# Antibody replacements against a YdhG-like protein

A tryptophan followed by two glycines marks this site on a bacterial YdhG-like domain-containing protein. The binder is an antibody Fv. All structures and outcomes here come from computational prediction, not measurement, and real binding may differ.

Target: MLPIHEVESFLKYTPSPLQDIVFELRNLIAEVASDAVEVVRWGGLSYFHEGRGGIVSAGICQIGVHEGYVRLDFIHGAFLSDPKHLLEGNQKAKRYVRIRSYEEAPWGDLKQLIEESSRFDPRSLQFKD

Starting design: VH: QVQLQESGPGLVKPSETLSLTCTVSGFSIDSNEWHWVRQAPGKGLEWLGVIENSGRTTYNTPFTSRLTISVDTSKNQFSLKLSSVTAADTAVYYCARLNPFDDDHWGQGTLVTVSS VL: EIVLTQSPDFQSVTPKEKVTITCRASQSDGDDLHWYQQKPDQSPKLLIKHASTLESGIPSRFSGSGSGTDFTLTINSLEAEDAATYYCQQYDGLPVTFGQGTKLEIK

Numbering runs sequentially along each chain, without an antibody scheme. Binder residues are labelled heavy or light; all others, including that tryptophan, W42, are the target's. Each candidate is built from and compared with the baseline, the best design so far.

## Heavy F101->H and light Y91->F

Is binding up, down or flat after these replacements?

Prediction: Down.

Heavy F101 in CDR-H3 rests against W42, Q62, D73 and I75, while light Y91 in CDR-L3 grazes W42 and V56. Polar histidine may suit that surface less well, but the candidate cannot be placed reliably, so the cause is uncertain.

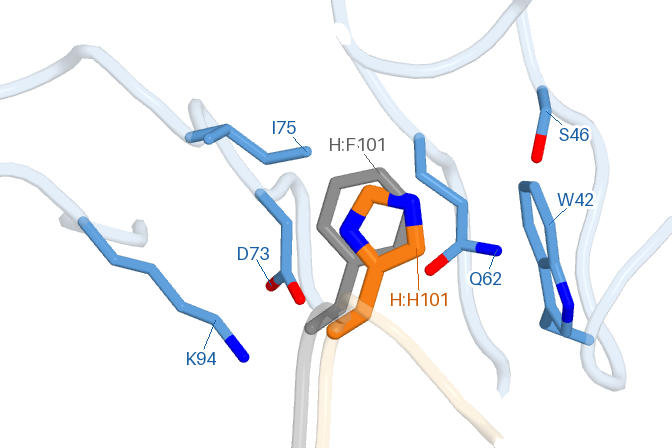
Heavy F101->H, old side chain gray and new orange, with target residues including W42, Q62, D73 and I75 in blue. Each close-up shows one of several predicted models, with close polar atoms joined by dashes; some don't hold up in repeat predictions, and the text doesn't count them.

## Heavy N32->I

How does this replacement alter the interaction with the target?

Prediction: It leaves the interaction about the same.

In CDR-H1, the asparagine skims W42 and G43. Isoleucine settles against G43, and heavy E33 trades its R41 salt bridge for a hydrogen bond to the G43 backbone. Gain and loss may cancel. The baseline stays.

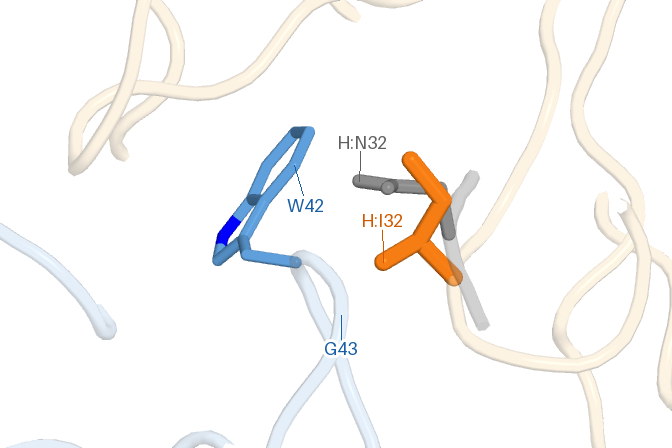
Heavy N32->I with target W42 and G43.

## Heavy N99->V and light D29->N

Does this pair give better affinity than the baseline has?

Prediction: No, poorer affinity is expected.

Heavy N99 in CDR-H3 lies against W42 and hydrogen-bonds to its backbone; light D29 in CDR-L1 only brushes S57. Valine's side chain cannot make that bond, a plausible cost, though no dependable pose is available to check.

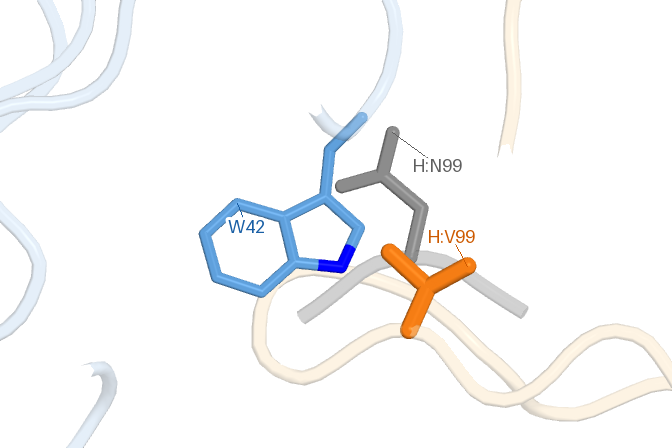
Heavy N99->V with target W42.

## Heavy D30->H

What happens to binding when the binder carries this replacement?

Prediction: Binding probably improves greatly.

The CDR-H1 aspartate hardly reaches Y13, whereas histidine packs against it. A ring likely makes a better partner for tyrosine than a small, water-loving carboxylate does. This candidate becomes the baseline.

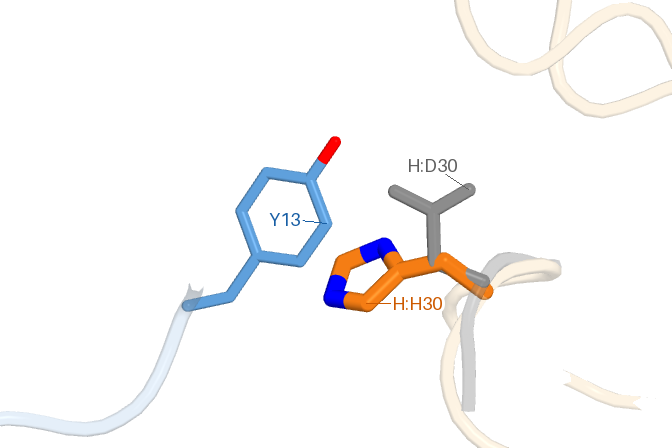
Heavy D30->H with target Y13.

## Heavy S31->R and light D29->I

Do these replacements weaken or strengthen binding?

Prediction: They strengthen it.

Heavy S31 in CDR-H1 grazes G43, and the longer arginine also brushes V65, H66 and E67. Light position 29 stays at the edge of S57. Such faint contacts do not explain the gain. Both replacements are carried forward.

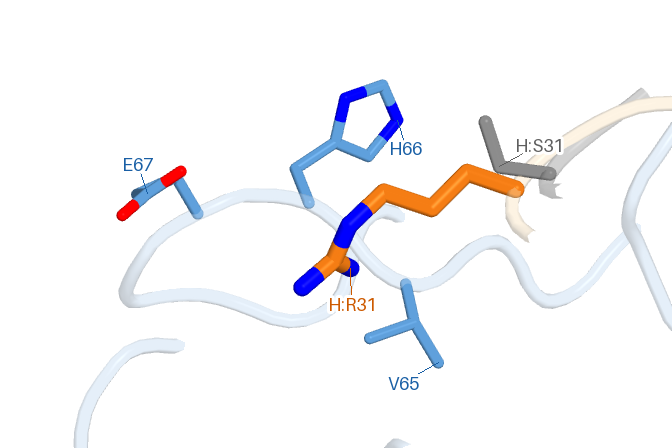
Heavy S31->R with target V65, H66 and E67.

## Heavy E33->Y and heavy N99->R

Up, down or flat: where does binding go with this pair?

Prediction: Far down.

Tyrosine in CDR-H1 lies against W42 and G43 but loses the glutamate's R41 salt bridge and W42 hydrogen bonds. Arginine loses the asparagine's bond to the W42 backbone. The binder shifts, also separating heavy D102 from R71, which suggests that the added bulk fits poorly around W42.

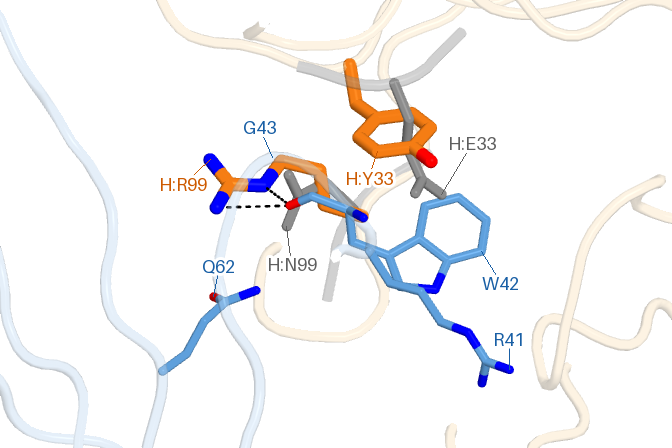
Heavy E33->Y and heavy N99->R with target R41, W42, G43 and Q62.

## Heavy P100->D and light D32->K

How do these replacements change the interaction?

Prediction: It is greatly diminished.

Heavy P100 in CDR-H3 sits against W42 and V56. Aspartate exchanges that packing for a salt bridge to K94, while light position 32 in CDR-L1 still meets V56. The bridge from heavy D102 to R71 disappears. The new charge pair apparently cannot repay these losses, though either replacement could be responsible.

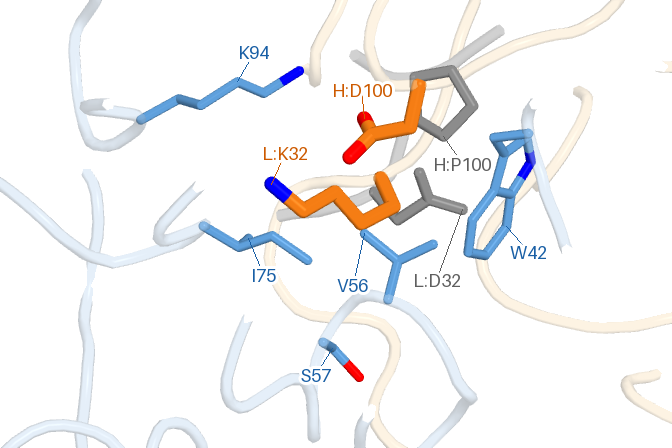
Heavy P100->D and light D32->K with target W42, V56 and K94.

## Heavy N99->A and light D32->L

Does this candidate surpass the baseline in affinity?

Prediction: No, its modelled affinity is poorer.

Leucine keeps the aspartate's V56 contact and adds S57 and I75. Alanine, however, gives up both the packing and the hydrogen bond at W42. That loss may outweigh the broader light-chain contact.

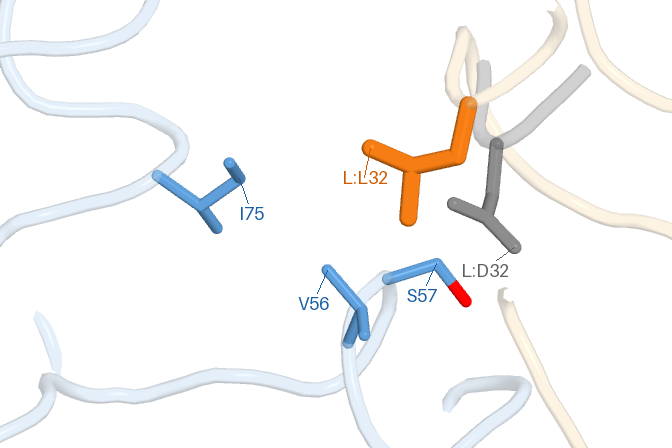
Light D32->L with target V56, S57 and I75.

## Heavy N32->V and light G93->Y

What becomes of binding with these replacements?

Prediction: It probably improves.

Light G93 in CDR-L3 has no lasting contact, but tyrosine covers G53 and G54 and hydrogen-bonds to the G54 backbone. Glycines leave backbone exposed, which may suit a flat ring. Heavy V32 merely skims G43, while heavy E33 exchanges its R41 bridge and W42 hydrogen bonds for a bond to G43, and heavy E52 gains a W42 backbone bond. Both replacements enter the baseline, with their separate contributions unknown.

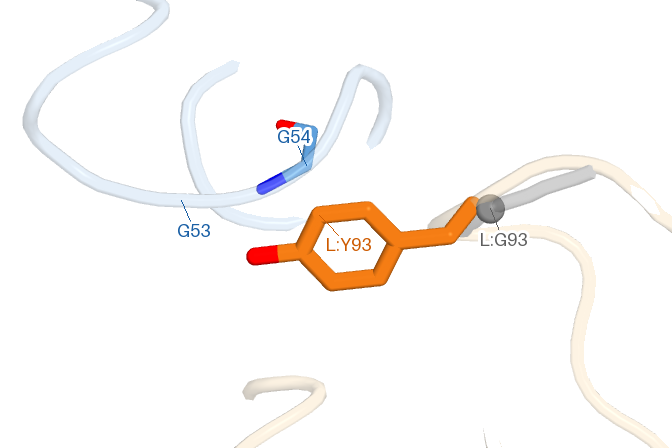
Light G93->Y with target G53 and G54.

## Heavy S54->R and light Y93->H

Does this pair weaken or strengthen binding?

Prediction: It weakens binding.

Arginine in CDR-H2 retains the serine's contacts with S9, F10 and V40 and adds a salt bridge to E6. Histidine still meets G54 but loses G53 and the backbone hydrogen bond. The tyrosine's fit may be worth more than the added bridge.

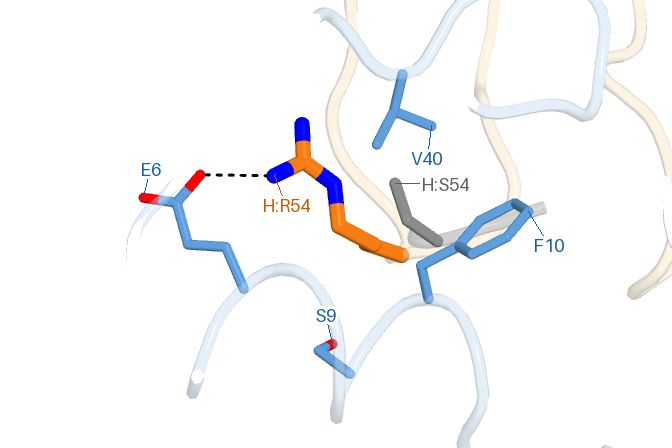
Heavy S54->R with target E6, S9, F10 and V40.

## Heavy E33->L and light D32->Y

Does binding go up, go down or stay flat?

Prediction: It goes sharply down.

Leucine remains against W42 but cannot reproduce the glutamate's hydrogen bond to G43. Tyrosine extends the V56 contact to S57 and I75. The binder moves, heavy E52 loses its W42 bond, and heavy R56 approaches the similarly positive R41. Lost polar contacts and repulsion may both contribute.

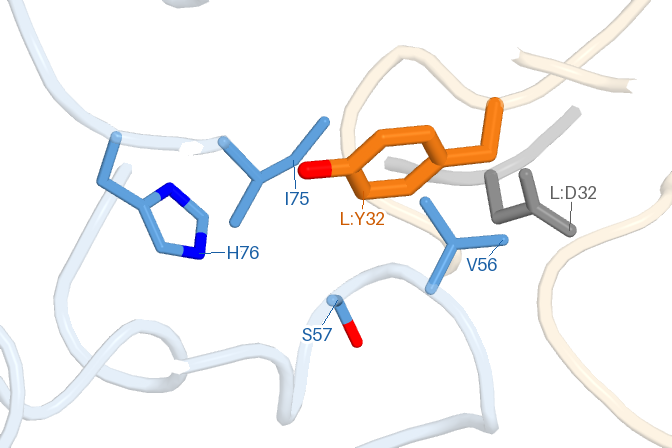
Light D32->Y with target V56, S57, I75 and H76.

## Light D32->N and light D92->Y

What is the effect of this pair on the interaction?

Prediction: The interaction is severely diminished.

Light D92 in CDR-L3 hydrogen-bonds along the backbone from G54 to S57 and to the S57 side chain, while light D32 rests on V56. A bulky tyrosine is unlikely to reproduce that compact carboxylate network. No trustworthy pose emerges, so the new contacts are unknown.

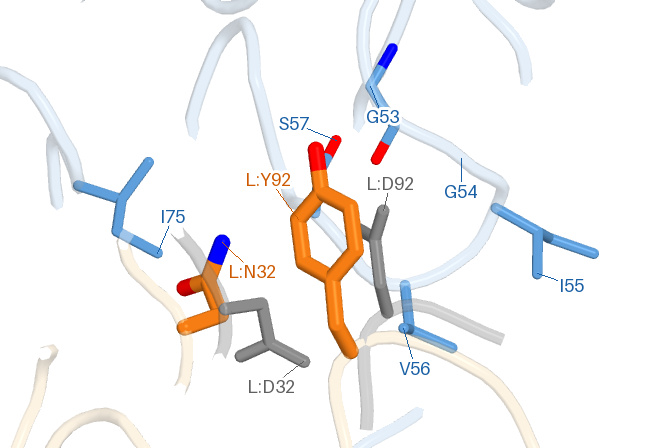
Light D92->Y and light D32->N with target G53 through S57 and I75.

## Heavy H30->R and heavy E52->D

Is affinity better with these replacements than in the baseline?

Prediction: No, computed affinity is poorer.

Arginine preserves contact with Y13. Heavy E52 in CDR-H2 lies along V40 and R41 and bonds to the W42 and G43 backbone, whereas aspartate only grazes V40. It has the same charge but, one carbon shorter, seems to lack the reach.

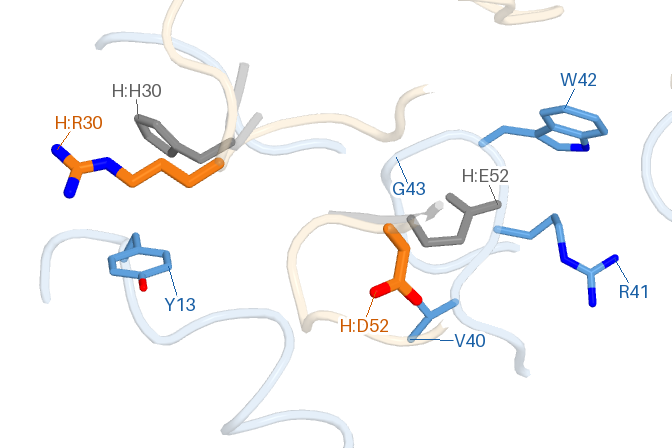
Heavy E52->D and heavy H30->R with target Y13 and V40 through G43.

## Heavy R31->Y and heavy E52->D

How does binding fare when the binder carries this pair?

Prediction: It probably deteriorates.

Tyrosine makes fuller contact with V65 than arginine does, but aspartate again forfeits the backbone bonds, and heavy N53 again leaves G43. A decline with two different partners points toward the shortened acid, although it is never tested alone.

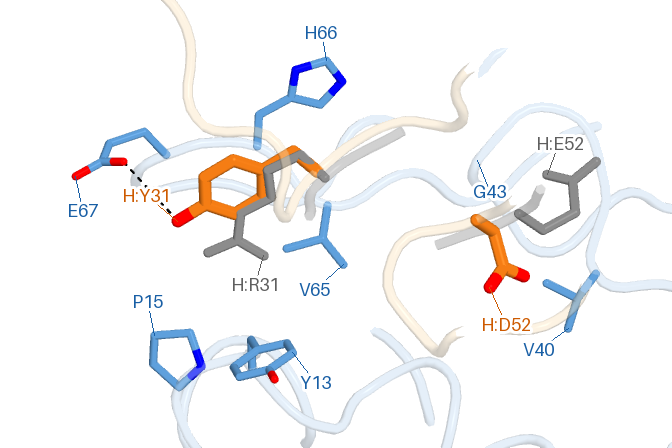
Heavy R31->Y and heavy E52->D with target V40, G43, V65, H66 and E67.

## The resulting design

The best design is the candidate that adds heavy N32->V and light G93->Y to heavy D30->H, heavy S31->R and light D29->I. It is predicted to bind far better than the start, and its interface is modelled with confidence.

Final design: VH: QVQLQESGPGLVKPSETLSLTCTVSGFSIHRVEWHWVRQAPGKGLEWLGVIENSGRTTYNTPFTSRLTISVDTSKNQFSLKLSSVTAADTAVYYCARLNPFDDDHWGQGTLVTVSS VL: EIVLTQSPDFQSVTPKEKVTITCRASQSIGDDLHWYQQKPDQSPKLLIKHASTLESGIPSRFSGSGSGTDFTLTINSLEAEDAATYYCQQYDYLPVTFGQGTKLEIK

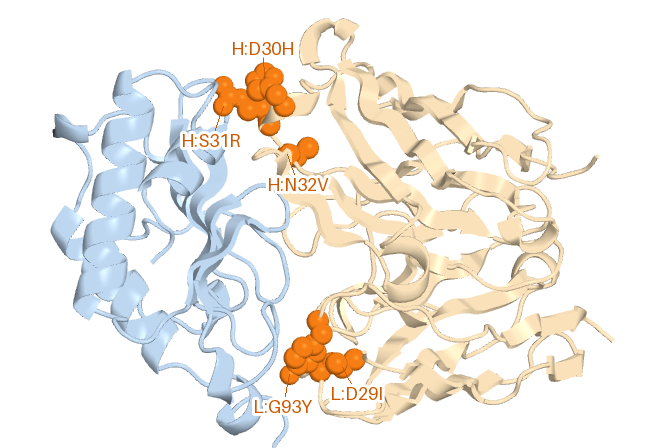
The final complex, target pale blue and binder pale orange, with side chains that differ from the start as orange spheres.

## What this target wants

The predictions favor rings at two patches: histidine at heavy 30 against Y13, the only gain traced to a single replacement, and tyrosine at light 93 over G53 and G54.

Around W42 and G43, they favor polar side chains that reach the backbone, as heavy E33, heavy E52 and heavy N99 do. Nonpolar packing comes from heavy P100 against W42 and V56, and from heavy F101 against Q62, D73 and I75. Acids complete the interface, with light D92 holding the G54 to S57 loop and heavy D102 pairing with R71.

The cautions rest on paired replacements and are less certain. The predictions disfavor shortening heavy E52, putting hydrophobic or bulky residues at heavy 33, heavy 99 or light 92, and making heavy P100 or heavy F101 polar. They generally favor keeping the backbone hydrogen bonds over trading them for extra packing or a new salt bridge.